User: The target is a toxin from the Bacteroidota/Chlorobiota group.
Target sequence: MTYKFDVEKFLIDFKHKLKIFDIIFTDRDKNRNALLELGITPQQRLEYIKSLEVENYSSGPHKDTNDTNMPDYWVYGKEINSKEVYIKINFGTMNNPVICMSFHIAEYNLDYPLKGKKE
Starting nanobody: QVQLVESGGGLVQPGGSLRLSCAASGFTFSKYNMGWFRQDPGKEREFVAALFPRYNAAAYADSVKGRFTISRDNAKNTLYLQMNNPKPEDTAVYYCARFEDFLQAKSNGAGTYWGQGTQVTVSS

Predicted complex (target, then binder):
Amino acid sequence: MTYKFDVEKFLIDFKHKLKIFDIIFTDRDKNRNALLELGITPQQRLEYIKSLEVENYSSGPHKDTNDTNMPDYWVYGKEINSKEVYIKINFGTMNNPVICMSFHIAEYNLDYPLKGKKE
Amino acid sequence: QVQLVESGGGLVQPGGSLRLSCAASGFTFSKYNMGWFRQDPGKEREFVAALFPRYNAAAYADSVKGRFTISRDNAKNTLYLQMNNPKPEDTAVYYCARFEDFLQAKSNGAGTYWGQGTQVTVSS
């Protein structure tokens, strides 16, 4: 079970690490195409990631079953230019950048379990 | 053991192009983070570009974004830096690096392996 406090702590830590070690973006077709489809720049993408709040939380933490030494990843959603955007991020390994694994228009509606009256 | 050999440096005019190569041996090439750094005499080594194969991702210094492209050919164990539209400020010795820890690579710390460097000079 994932509590509001756990999501808040991850976001605070993620944003702090981003300032120090920067962010990198996984190179995939969906991620590359997303900026054009949304009509946004890479700098705007970064600002949207920095603006993530608890209300944007969708799911996680999830273990990366493809690499057991990878940190857990977290899924967020955000409305950008009237489109629901799927955002998958992880903390990265020690002394390396934080990672945006996915940033693209959602293929399915996302749940937002901490939005509104979540206790 | 770990060997990194840079080539392709030289004189280039502003607005031209140059491609640096780094031949790697002594390790499983496709597995490790690799990058390009550069250094002016009397200054600290500066990050230019890196590949993070674990995440299929690349990073670039702000000063080279949109002009330089890092890539690799795993079959040839070779890392590349394509330098388009170089500026006089890009004049430096360019070093190929293999690293695990990005912070340590930026500080020339433990666990980073370097080539001998190749000189790039951008002049009019």

Model: The structures are modelled, so every binding effect is a prediction rather than a measurement.

User: L103K changes Leu103 in the binder's CDR3, numbering sequentially along the chain. Is this mutant a stronger binder?

Model: The starting design has no reliable pose, so the leucine's contacts are unknown. The mutant is predicted to be stronger and becomes the parent sequence. Lys103 rests against target Phe21 and Asn95, with a backbone-to-backbone hydrogen bond to the latter. Lysine may suit this partly polar spot by pairing a hydrocarbon stem with a charged tip.

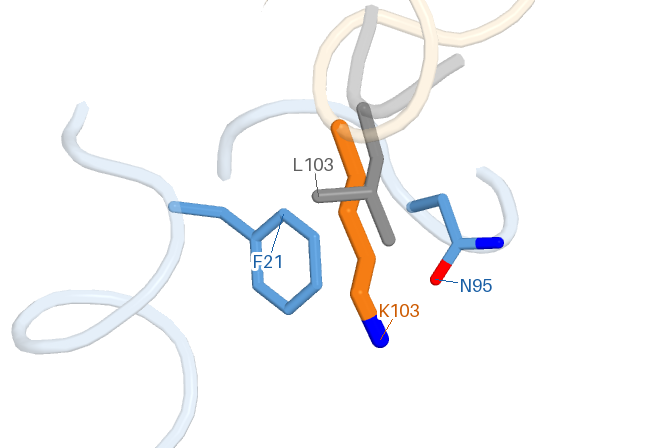
L103K, with the old side chain gray, the new one orange, and target Phe21 and Asn95 blue. Here and below, any dashes link polar atoms that lie close in one sampled model; the description keeps to bonds found in a majority of the models.

User: In CDR2, binder Tyr55 touches target Met70 and Ile99, and its backbone hydrogen-bonds to Thr26. Is the binder improved by Y55M?

Model: It appears not; predicted binding worsens sharply. No dependable pose remains, perhaps because flexible methionine cannot replace a flat ring against this hydrophobic patch.

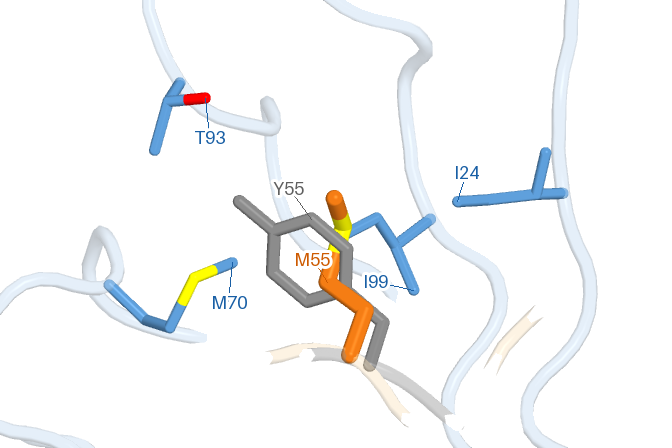
Y55M beside target Ile24, Met70, Thr93 and Ile99.

User: Binder Asn56 hydrogen-bonds to the backbone of target Asp27 through both its backbone and its side chain. Is N56V a gain or a loss?

Model: A large predicted loss, leaving the pose uncertain. Valine's side chain cannot hydrogen-bond, which probably loosens this attachment.

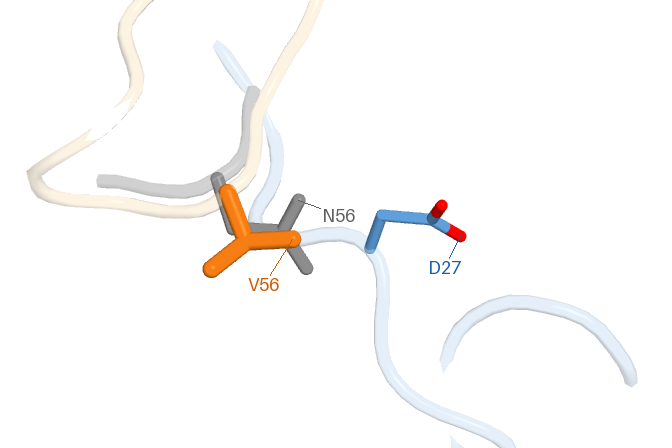
N56V beside target Asp27.

User: Binder Asp101 lies against target Asn95 and hydrogen-bonds to it. Is the D101N mutant a stronger binder?

Model: No, it is predicted to be weaker, with no clear placement. Asparagine is similar in size, so the charged carboxylate may be the better partner for the target's amide.

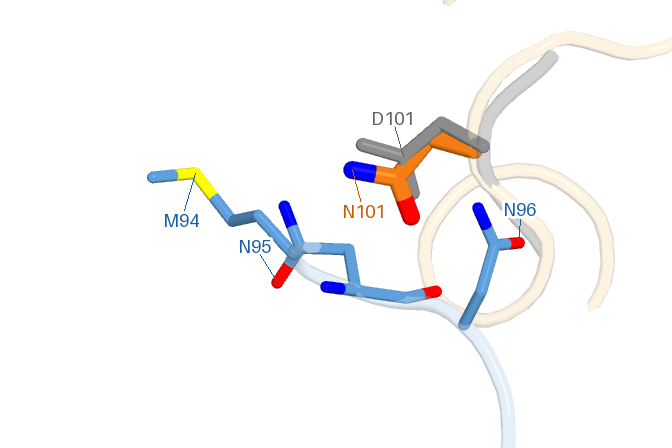
D101N laid onto the parent's pose, with target Met94, Asn95 and Asn96.

User: Does N56Y, replacing the asparagine bonded to target Asp27, improve the binder?

Model: It appears not; modelled binding is far worse, and the pose is unreliable. Tyrosine can hydrogen-bond, but its hydroxyl probably sits too far out to replace the short amide.

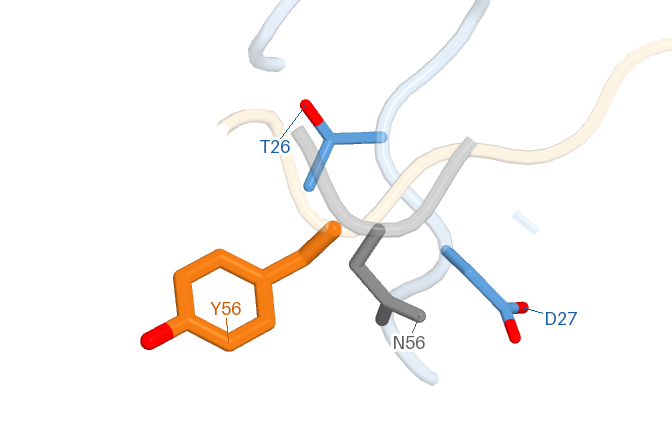
N56Y beside target Thr26 and Asp27.

User: Binder Arg54 forms a salt bridge with target Asp67 and touches Asn69 and Met70. Would you call R54Y a gain or a loss?

Model: Seemingly a loss, going by the prediction. No firm pose emerges, and the rigid, neutral ring may fit this acidic loop less well than flexible arginine.

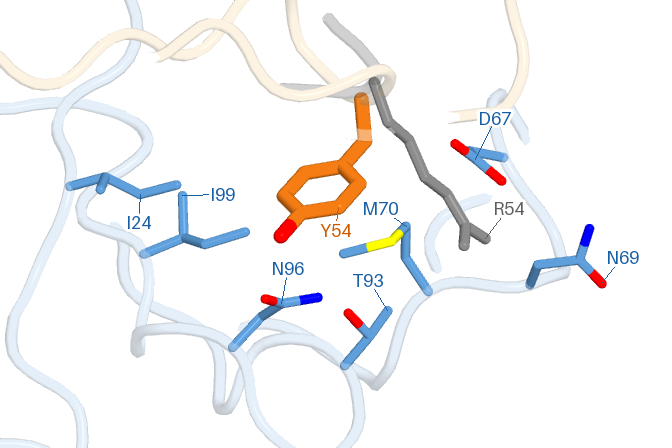
R54Y with target residues including Asp67, Asn69 and Met70.

User: R54W replaces that same partner of target Asp67. Is this mutant a stronger binder?

Model: No, it is expected to be much weaker, and its placement is unresolved. Tryptophan fares worse than tyrosine, suggesting that ring bulk is costly here.

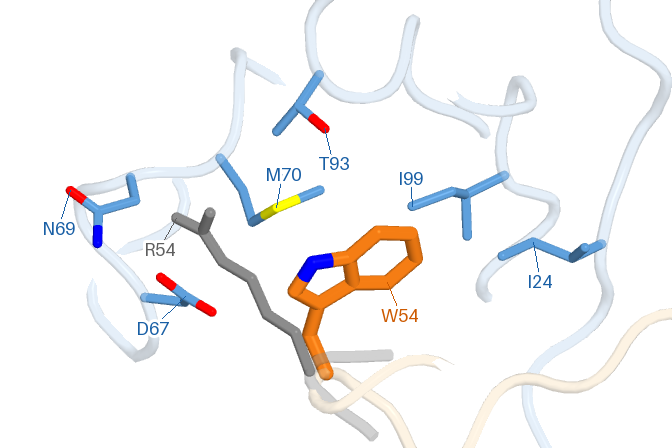
R54W with target residues including Asp67, Asn69 and Met70.

User: Binder Phe102 sits against target Asn96 and Pro97, while its backbone hydrogen-bonds to Asn95 and Asn96. Is the binder improved by F102V?

Model: It appears not; computed binding worsens, with no trustworthy pose. The smaller, branched valine may cover less surface or disturb those backbone bonds.

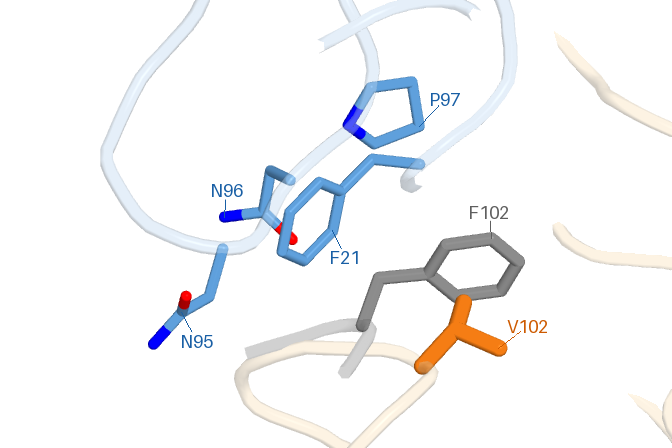
F102V laid onto the parent's pose, with target Phe21, Asn95, Asn96 and Pro97.

User: Binder Phe52, in CDR2, contacts target Ile24 and Pro97. Is F52Y a gain or a loss, in your view?

Model: A predicted gain, so it joins the parent sequence. Tyr52 keeps both contacts and reaches target Asn96, plausibly because its hydroxyl suits that polar neighbor. The gain comes despite binder Phe102 losing touch with target Pro97, and binder Lys103 losing its contact with target Phe21 and its backbone bond to Asn95.

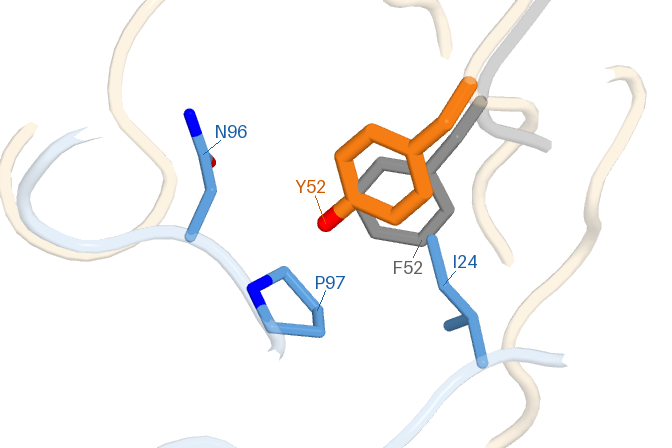
F52Y beside target Ile24, Asn96 and Pro97.

User: N56G removes the side chain that bonds to the backbone of target Asp27. Is this mutant a stronger binder?

Model: No, far weaker in the prediction, without a settled pose. Even tiny, flexible glycine fails, so the missing amide seems a better explanation than crowding for the losses at this position.

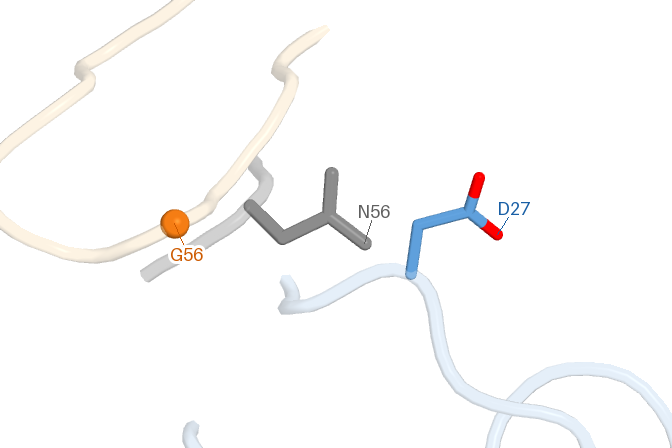
N56G beside target Asp27.

User: Binder Tyr55 now touches target Met70, Ile99 and Met101 and hydrogen-bonds to Asn90, keeping its backbone bond to Thr26. Does Y55N improve the binder?

Model: It appears not; predicted binding drops steeply and the pose becomes doubtful. Asparagine is probably too small and polar to cover those hydrophobic side chains.

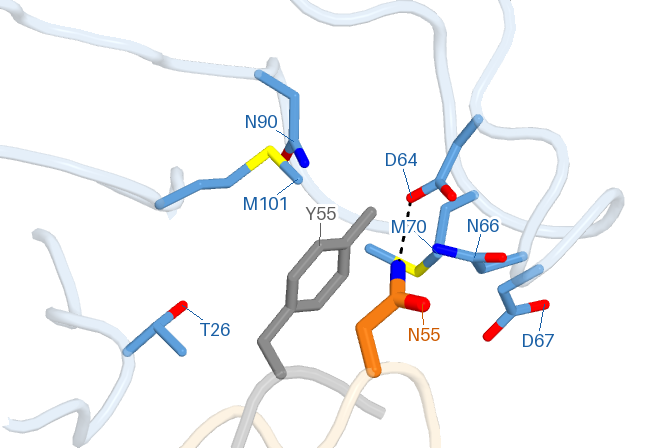
Y55N with target residues including Thr26, Met70, Asn90 and Met101.

User: Y55W replaces the same tyrosine on the target's Met70 and Ile99 patch. Is that a gain or a loss?

Model: A computed gain, and it is carried forward. Trp55 keeps the backbone bond to target Thr26 and lies against Met70, Pro71, Asn90 and Ile99. Its broader ring seems to outweigh losing the Asn90 hydrogen bond and the Met101 contact.

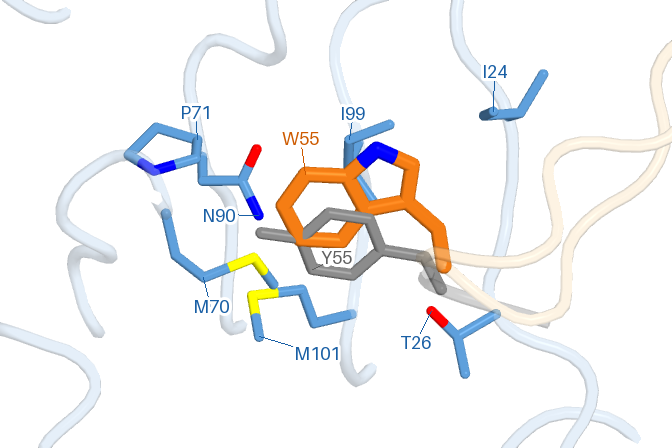
Y55W with target residues including Met70, Pro71, Asn90 and Ile99.

User: Binder Glu100, in CDR3, hydrogen-bonds through its backbone to target Asn96. Is the E100N mutant a stronger binder?

Model: No, it is predicted to be much weaker and cannot be placed reliably. The contacts don't explain this, since asparagine could make the same backbone bond.

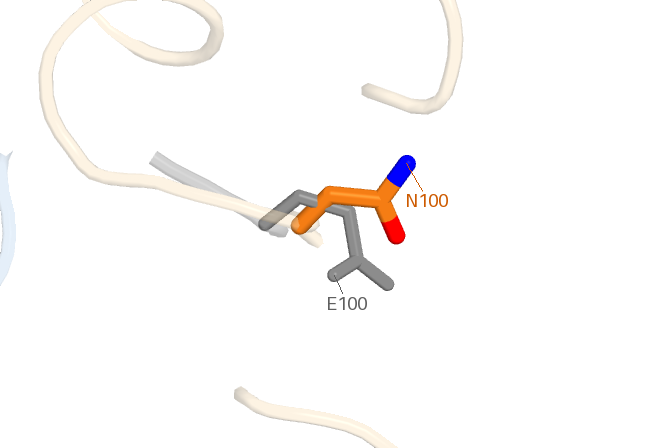
E100N, with no target residue close enough to be drawn.

User: Binder Tyr52 rests on target Ile24, Asn96 and Pro97. Is the binder improved by Y52D?

Model: It appears not; modelled binding worsens greatly, with no convincing pose. Aspartate removes the ring and likely puts a charge against nonpolar surface.

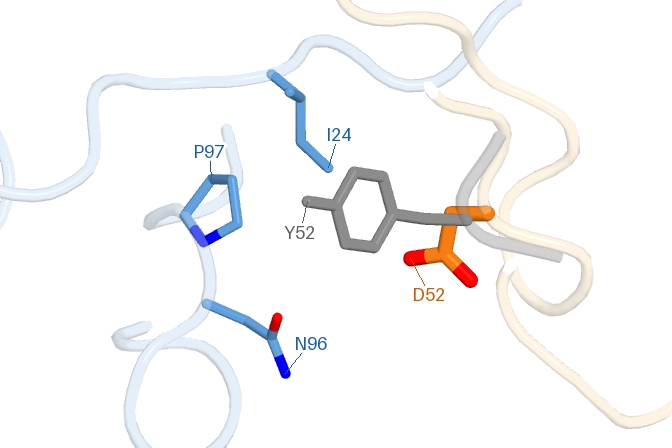
Y52D laid onto the parent's pose, with target Ile24, Asn96 and Pro97.

User: Y52T puts a small, neutral residue in place of that ring on target Ile24 and Pro97. A gain or a loss?

Model: A large predicted loss, again with uncertain placement. Charge therefore seems not to be the only problem: this position probably needs an aromatic ring's reach and flat face.

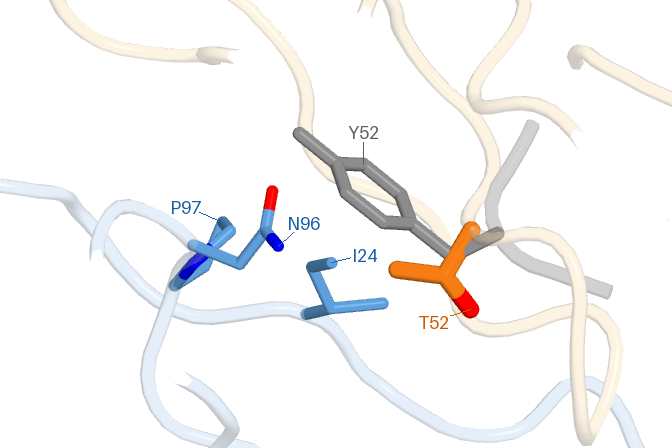
Y52T beside target Ile24, Asn96 and Pro97.

User: In the current parent, binder Arg54 touches target Met70 but no longer makes its salt bridge. Is the R54H mutant a stronger binder?

Model: Yes, it is predicted to be stronger and becomes the parent sequence. His54 keeps the Met70 contact and hydrogen-bonds to target Asp64, while binder Tyr52 gains a hydrogen bond to target Asn96. A compact polar ring may fit where tyrosine and tryptophan did not, though those arose in an earlier parent.

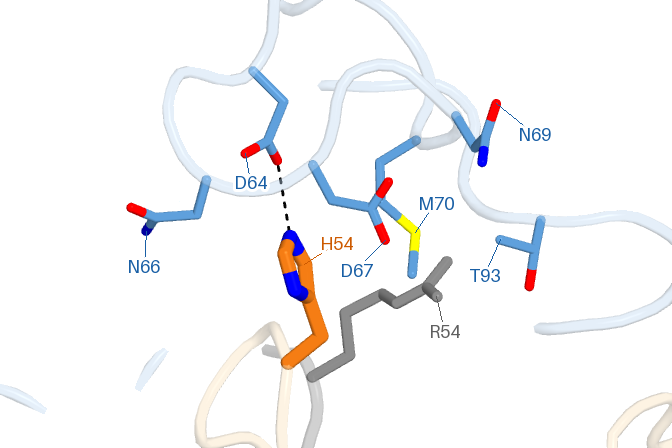
R54H with target residues including Asp64, Asp67 and Met70.

User: Binder Ser107, in CDR3, makes no consistent contact with the target. Does S107L improve the binder?

Model: It appears not; predicted binding is about the same, so serine stays. Leucine finds no lasting contact either, presumably because the position lies outside the interface.

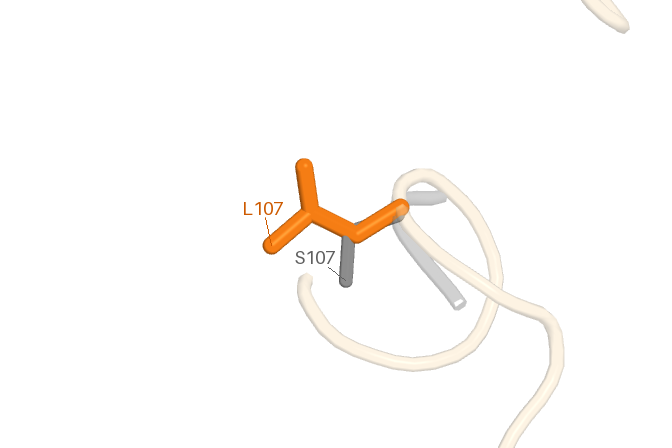
S107L, with no target residue near enough to be shown.

User: Binder Trp55 now contacts target Met70, Pro71, Asn90, Ile99 and Met101, with its backbone bonded to Thr26. Is W55Y a gain or a loss?

Model: A large computed loss, with no reliable pose, so tryptophan stays. Yet this mutant differs from an earlier, well-placed parent only in having histidine for arginine at binder position 54. The two neighbors may depend on each other, though the contacts don't show how.

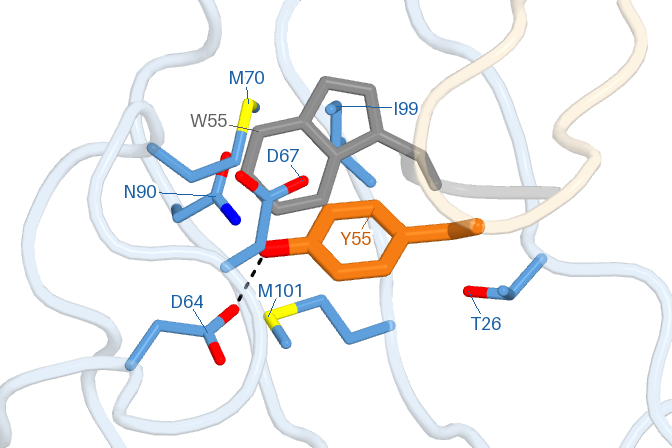
W55Y with target residues including Met70, Asn90, Ile99 and Met101.

User: Which design is best overall?

Model: The one carrying F52Y+R54H+Y55W+L103K. It is predicted to bind far better than the start, and its interface is modelled with confidence.
Final sequence: QVQLVESGGGLVQPGGSLRLSCAASGFTFSKYNMGWFRQDPGKEREFVAALYPHWNAAAYADSVKGRFTISRDNAKNTLYLQMNNPKPEDTAVYYCARFEDFKQAKSNGAGTYWGQGTQVTVSS

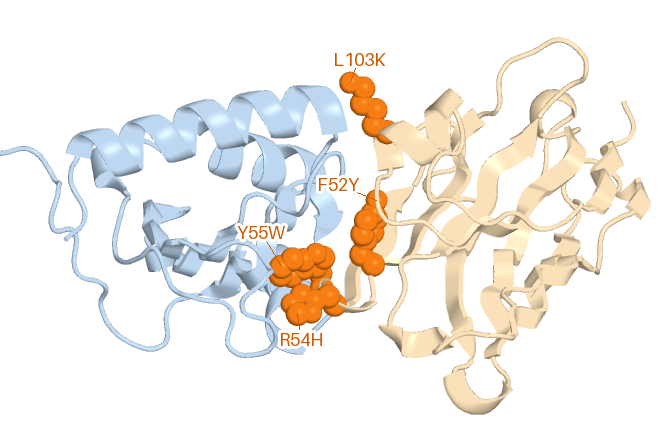
The final complex, with the target pale blue, the binder pale orange and the side chains that differ from the start as orange spheres.

User: What does this target want from a binder?

Model: The predictions favor an interface shared between CDR2 and CDR3. In CDR2, they favor tyrosine at 52 to cover target Ile24 and Pro97 and bond to Asn96, and compact, polar histidine at 54 to reach target Asp64. Position 55 does best with tryptophan's broad ring on the patch around target Met70 and Ile99, and 56 with asparagine bonded to the backbone of target Asp27. Binder Ala57 also touches target Ile24, but is untested.

CDR3 holds the target's Asn95 and Asn96 loop, largely through backbone hydrogen bonds. Here the predictions favor acidic residues at 100 and 101, phenylalanine at 102, and lysine at 103 beside target Phe21.

They argue against nonaromatic residues at 52 or 55, bulky rings at 54, replacing binder Asn56, shrinking binder Phe102, or exchanging either acid for asparagine. Adding hydrophobic bulk at 107, away from the contacts, brings no predicted benefit.